Student: The target is a DUF736 domain-containing protein from Hyphomicrobiales.

Target sequence: MAVIGEFTTSGNTILGTVRTLTVGFKARLNPIDRTSRDAPDFRVMSGTAEVGAAWKSTSSDGEPYISVKLDDPSFPAPITAALWPSETDGDYALVWSRQKRDG

Starting binder: SREAEALLRRIRGLIRRARMAIDFLEPIDDEDVRELIRAIEGVIRDLERVEREIRRNGGDAAELRRRAREAAGVRARLLELLREASRRLLAQ

Folding the sequences together gives this model.
Amino acid sequence: MAVIGEFTTSGNTILGTVRTLTVGFKARLNPIDRTSRDAPDFRVMSGTAEVGAAWKSTSSDGEPYISVKLDDPSFPAPITAALWPSETDGDYALVWSRQKRDG
Amino acid sequence: SREAEALLRRIRGLIRRARMAIDFLEPIDDEDVRELIRAIEGVIRDLERVEREIRRNGGDAAELRRRAREAAGVRARLLELLREASRRLLAQ
Repeated sequence: MAVIGEFTTSGNTILGTVRTLTVGFKARLNPIDRTSRDAPDFRVMSGTAEVGAAWKSTSSDGEPYISVKLDDPSFPAPITAALWPSETDGDYALVWSRQKRDG
Repeated sequence: SREAEALLRRIRGLIRRARMAIDFLEPIDDEDVRELIRAIEGVIRDLERVEREIRRNGGDAAELRRRAREAAGVRARLLELLREASRRLLAQ
């Protein structure tokens, strides 16, 4: 697992940076105005580019987190990660782990 | 003291939140956004002032309680500004 970003809340948005070996960008998680059945809770933006989506979720231990999928033609592969609350109120760490199927 | 260090960590966290918001607002060419940035910078200056006072006088329990109350007030103002920042960013 690796921390690939630091994020913090600003009102209803979550702002931060993503940095991996080959990509680095500022990102906003913008709340989606309307709920629908399977729609994400957030659209992930970098500037005017939509680079992903995010879903509020709960771990098996009952801890809230935000599941994040980042995908853009410039990425070698989609990035799947999770925002976990940090010890500082309003902050998150974006944590990447290698995806496992059926897991 | 441990109490002073905990309060300092909270204050530094608030400053990071404020600076993050400014970083996202700065590219927006809008006078109302520039005013919002200036307000957030004012909050940062207030938090930095409180931080300096704690470092200077953090061994005095009464002073530390006063600084904690002051920091809470500044935090409330910051959260209002961050809500406005969110609205401006969503309009983009």

All structures and outcomes here are computed predictions, judged at the interface, rather than measurements.

The first round is F24V. In the binder's first helix, Phe24 lies against the target's Leu15, Gly16, Lys26, Ala27 and Arg28. Is the edit predicted to make binding less effective?

Tutor: Yes, far less effective. The model finds no convincing complex. Valine probably cannot cover the strand surface that the broad ring spans, so the starting design remains the parent.

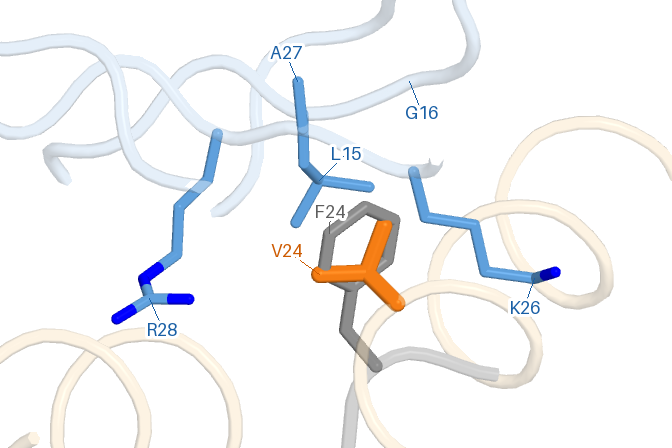
F24V beside target Leu15, Gly16, Lys26, Ala27 and Arg28, with the old side chain gray, the new one orange and target residues blue. Each close-up shows one of several predicted models, with close polar atoms joined by dashes; the text goes by what most predictions agree on, which may be fewer bonds.

Student: In the binder's third helix, Leu89 rests on the target's Leu15 and Arg28. With L89N, does the modelled binder become less sticky?

Tutor: Yes, it is predicted to be less sticky. Asn89 still meets Arg28 but loses Leu15. A short, polar amide is presumably a poorer partner for that hydrocarbon side chain.

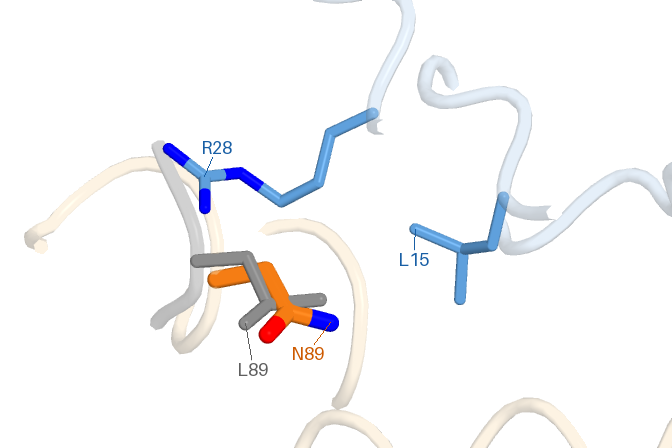
L89N with target Leu15 and Arg28.

Student: Binder Ala85, in the same helix, just grazes the target's Ser10. Would A85E be expected to outcompete the parent?

Tutor: No, it would plausibly lose by a wide margin, as no reliable binding arrangement emerges. Glutamate adds both bulk and charge, and either could be the trouble.

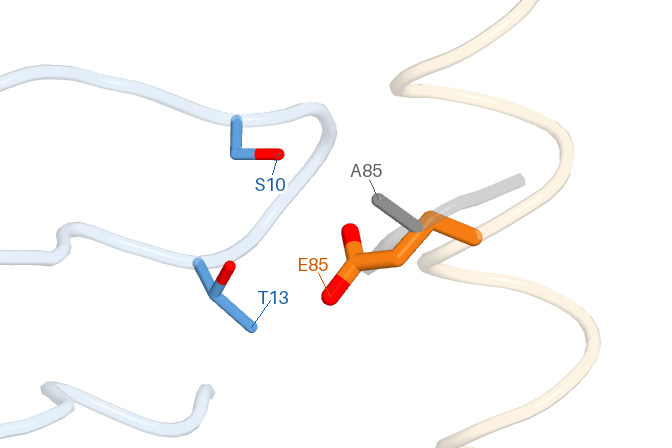
A85E overlaid on the parent's pose, near target Ser10 and Thr13.

Student: A85K gives that alanine by the target's Ser10 a positive charge instead. Is it a predicted gain or loss?

Tutor: Seemingly a large loss, again without a credible complex. Since both charges fare badly, the site probably lacks room for a long side chain, or cannot keep a charged one hydrated.

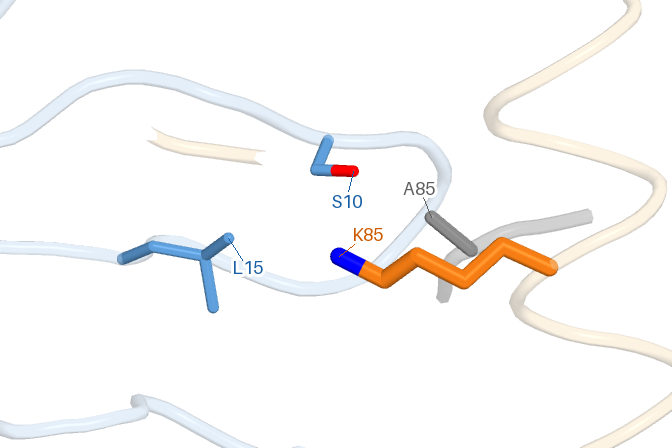
A85K overlaid on the parent's pose, near target Ser10 and Leu15.

Student: F24I puts isoleucine where the binder's ring covers target Leu15, Gly16 and Lys26 through Arg28. Does that weaken predicted binding?

Tutor: Yes, greatly, and the binder's placement becomes uncertain. Isoleucine is larger than valine and very hydrophobic, so greasiness alone appears insufficient here.

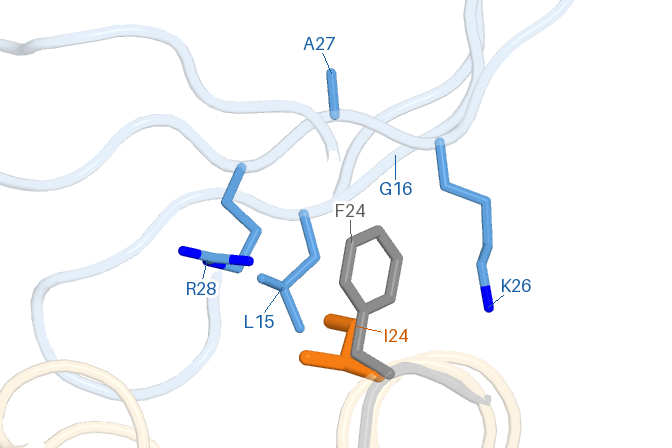
F24I overlaid on the parent's pose, with target Leu15, Gly16, Lys26, Ala27 and Arg28.

Student: Ser86, in the binder's third helix, hydrogen-bonds to the backbone of target Ser10, Asn12 and Thr13 and sits against Gly11. Is S86Y less sticky in the model?

Tutor: Yes, much less, with no trustworthy fit. Serine holds its hydroxyl close to the helix, within reach of this turn in the target. Tyrosine carries its own much farther out, on a ring that probably crowds the turn.

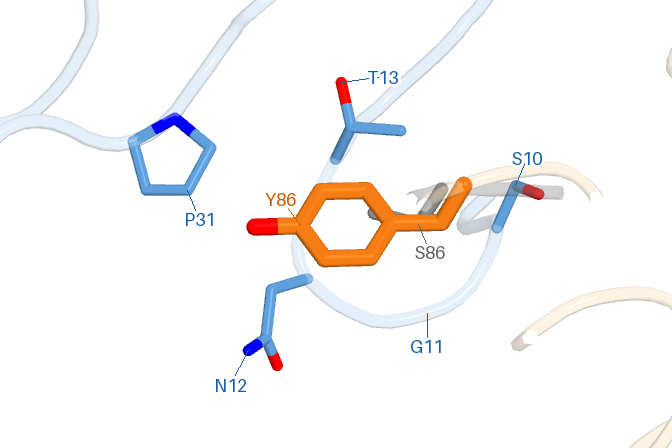
S86Y with target Ser10, Gly11, Asn12, Thr13 and Pro31.

Student: One helical turn earlier, binder Leu82 leans on the target's Ser10 and hydrogen-bonds to it through its own backbone. Would L82Y be expected to beat the parent?

Tutor: No, it is predicted to fall far behind, and no dependable complex forms. A backbone hydrogen bond needs close approach, which the large ring may obstruct.

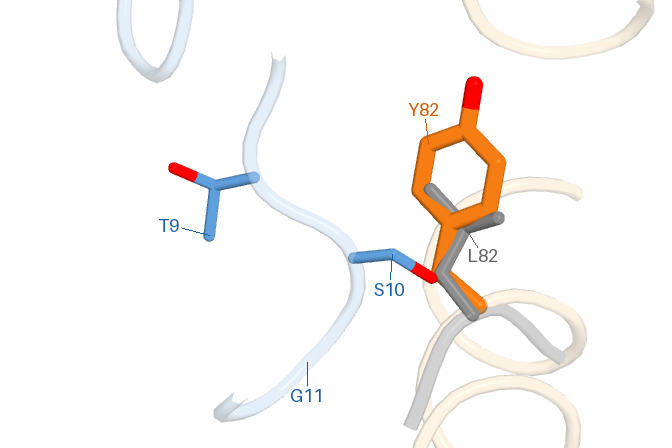
L82Y with target Thr9, Ser10 and Gly11.

Student: L89E places an acid where the binder's leucine meets target Leu15 and Arg28. Do the predictions call that a gain or a loss?

Tutor: Seemingly a heavy loss, with the docking left unresolved. A salt bridge to Arg28 is conceivable, but leucine likely serves as nonpolar packing, and burying a charge beside Leu15 would be costly.

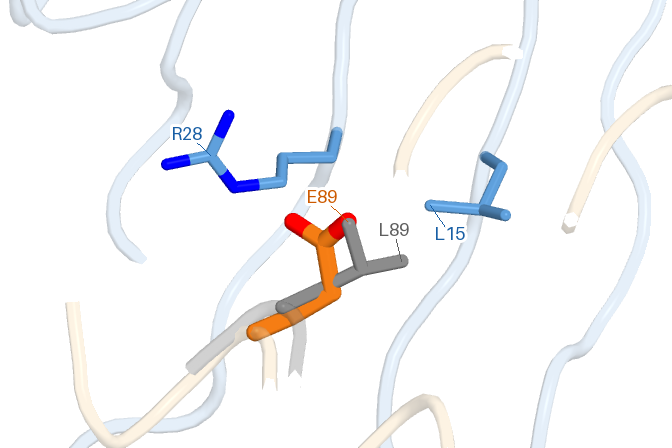
L89E with target Leu15 and Arg28.

Student: Near the end of the binder, Leu90 contacts target Thr13, Asn30 and Pro31. Does L90F make computed binding less effective?

Tutor: No, it is predicted to be about equally effective. Phe90 keeps Asn30 and Pro31 and gives up Thr13, while binder Ser86 gains a hydrogen bond to Thr13. The site seems to tolerate a ring without rewarding it, and the parent keeps leucine.

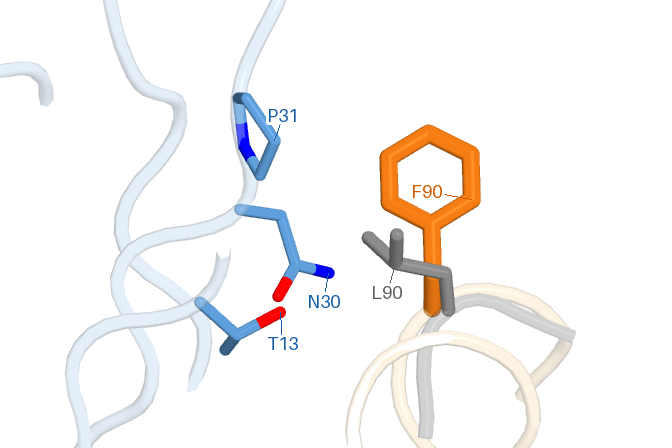
L90F with target Thr13, Asn30 and Pro31.

Student: F24L offers leucine for the binder ring that spans target Leu15, Gly16 and Lys26 through Arg28. Does predicted stickiness drop?

Tutor: Yes, sharply, and the model cannot settle on a complex. Valine, isoleucine and leucine all fall short, which suggests a need for a broad, flat ring. Gly16 has no side chain, so it may leave a shallow floor for one.

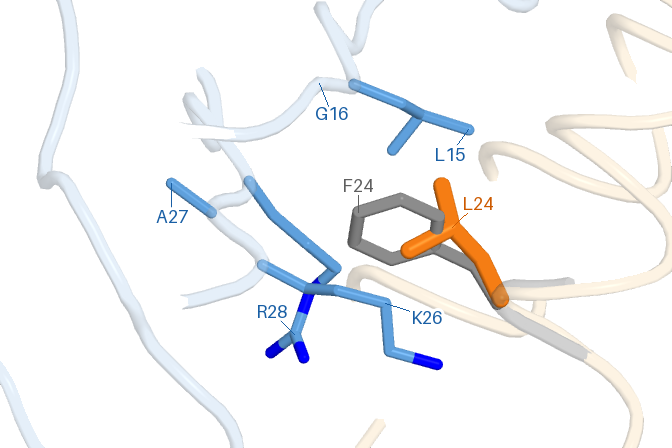
F24L overlaid on the parent's pose, with target Leu15, Gly16, Lys26, Ala27 and Arg28.

Student: L82F replaces the binder leucine that packs against and hydrogen-bonds to target Ser10. Would this variant outcompete the parent in the model?

Tutor: No, plausibly it would lose. Phe82 keeps both interactions, so the contacts do not explain the drop. Bulk may be unwelcome here, with tyrosine's extra hydroxyl making matters worse.

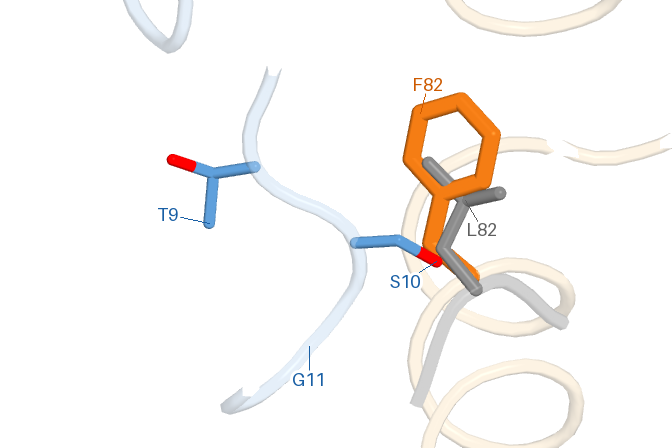
L82F with target Thr9, Ser10 and Gly11.

Student: L89W enlarges the binder residue lying on target Leu15 and Arg28. Is that a predicted gain or loss?

Tutor: Seemingly a large loss, with no well-defined complex. Tryptophan is probably too big. Taken with asparagine and glutamate, it points to a site suited to a medium-sized, nonpolar side chain.

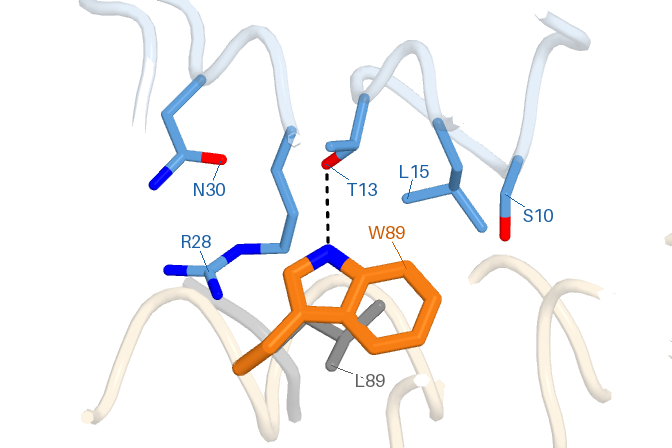
L89W with target Ser10, Thr13, Leu15, Arg28 and Asn30.

Student: L82G removes the side chain from the binder leucine that rests on target Ser10 and bonds to it through the backbone. Is the binder predicted to be less effective?

Tutor: No, more effective, and this becomes the parent. Gly82 keeps the hydrogen bond to Ser10 and adds a backbone-to-backbone one with target Gly11. Binder Arg17 loses its bond to the backbone of target Thr9 and gains a salt bridge with Asp91. Glycine usually destabilizes a helix, but here it likely lets the backbones draw closer, which fits the poor showing of both rings.

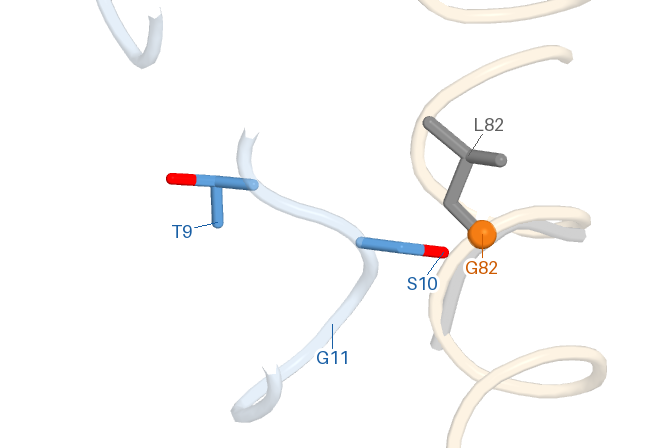
L82G with target Thr9, Ser10 and Gly11.

Student: Building on L82G, A6R changes a residue in the binder's first helix that has no lasting contact with the target. Does the modelled binder become less sticky?

Tutor: No, it is predicted to be about equally sticky. Arg6 finds no steady partner either, probably because it lies too far from the target. The edit is not kept.

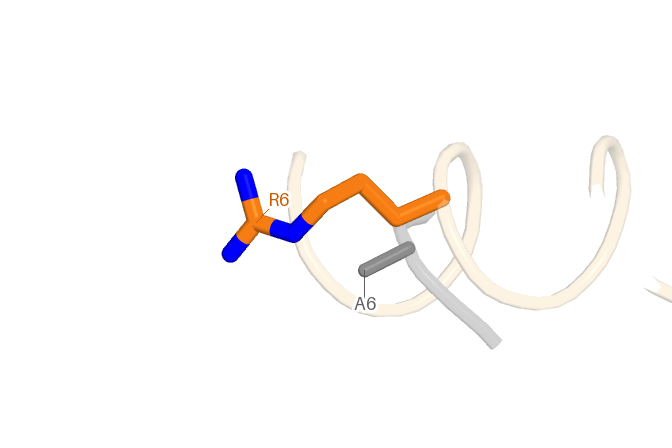
A6R, with no target residue near enough to be drawn.

Student: Binder Arg17, in the first helix, now packs against target Thr8, hydrogen-bonds to it and to the backbone of Asp89, and pairs with Asp91. Would R17F be expected to outcompete the parent?

Tutor: No, it would plausibly lose badly, as no convincing bound structure remains. Phenylalanine could pack, but it has neither the charge nor the hydrogen-bond donors that this acidic patch appears to need.

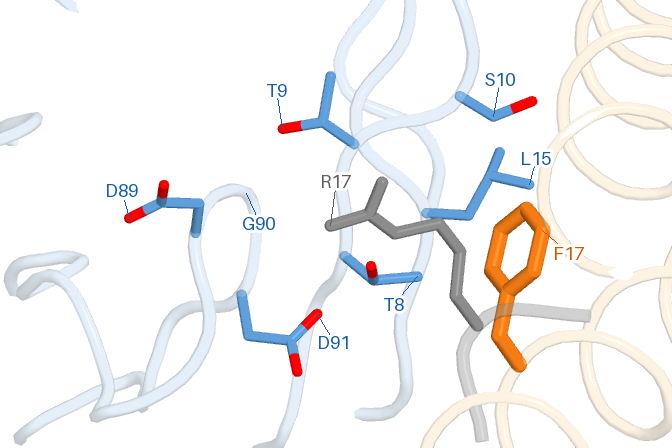
R17F with target Thr8, Thr9, Ser10, Leu15, Asp89, Gly90 and Asp91.

Student: In this parent, binder Leu90 touches target Thr13 and Asn30. Is L90A a gain or a loss for predicted binding?

Tutor: Seemingly a loss. Ala90 makes no steady contact, and binder Leu89 also loses target Arg28, although Ser86 gains a hydrogen bond to Thr13. Since phenylalanine is tolerated and alanine costs something, the position probably needs enough bulk to reach the target.

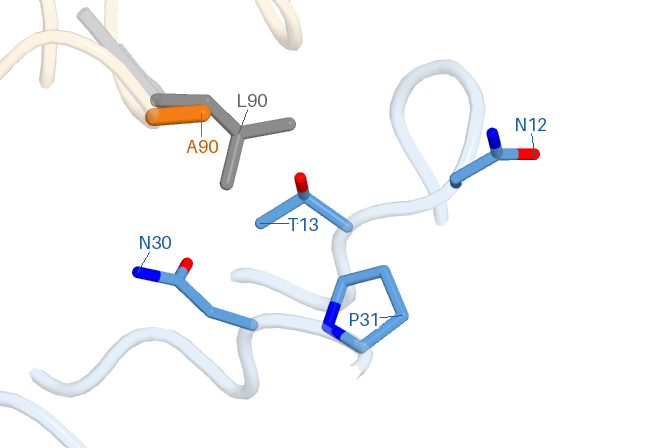
L90A with target Asn12, Thr13, Asn30 and Pro31.

Student: Ala21, in the binder's first helix, only brushes the target's Leu15. Does A21V make predicted binding less effective?

Tutor: No, more effective, and it is carried forward. Val21 lightly touches target Ser10 as well as Leu15. It may fill a small gap, though such faint contacts do not fully explain the gain.

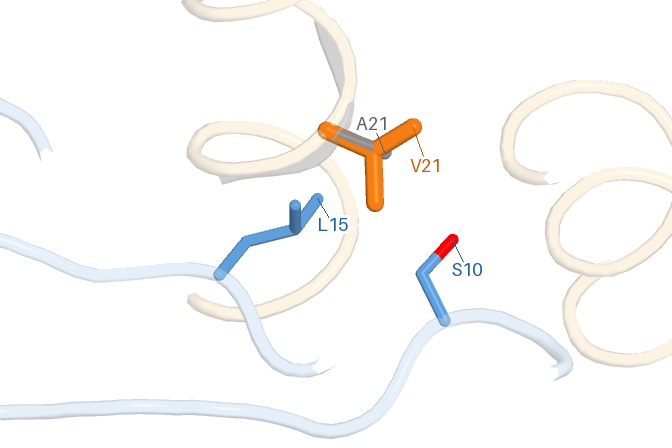
A21V with target Ser10 and Leu15.

Student: Which design is best overall?

Tutor: The one carrying L82G and A21V, which is predicted to bind far better than the start, with a confidently modelled interface.

Final binder: SREAEALLRRIRGLIRRARMVIDFLEPIDDEDVRELIRAIEGVIRDLERVEREIRRNGGDAAELRRRAREAAGVRARLLELGREASRRLLAQ

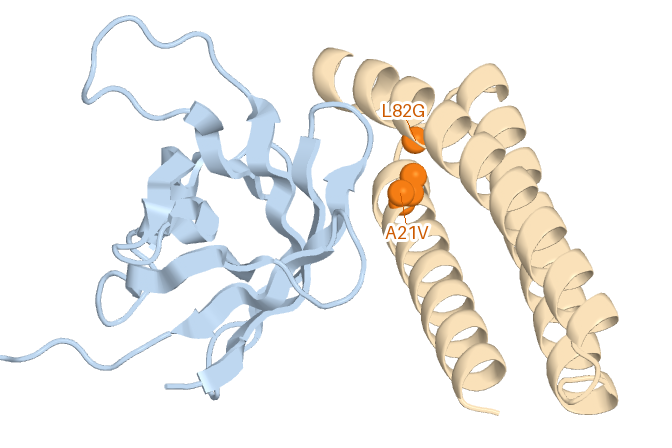
The whole final complex, with the target pale blue, the binder pale orange and the changes L82G and A21V as orange spheres.

Student: What does this target want from a binder?

Tutor: The predictions favor nonpolar cover around the target's Leu15: a flat ring at binder position 24, leucine at 89 and valine at 21. Binder Met20, never varied, also packs there. Position 90 does best with leucine or phenylalanine reaching target Asn30.

Beside the target's turn from Ser10 to Thr13, they favor small binder residues: glycine at 82, alanine at 85 and serine at 86, with positions 82 and 86 supplying hydrogen bonds. At the acidic loop and strand, they favor binder Arg17 engaging target Asp89 and Asp91. The final model also pairs binder Arg9 with target Glu87, though no edit tests that.

They argue against aliphatic replacements for binder Phe24, rings at 17, 82 or 86, long charged residues at 85, polar or oversized ones at 89, and trimming 90 to alanine.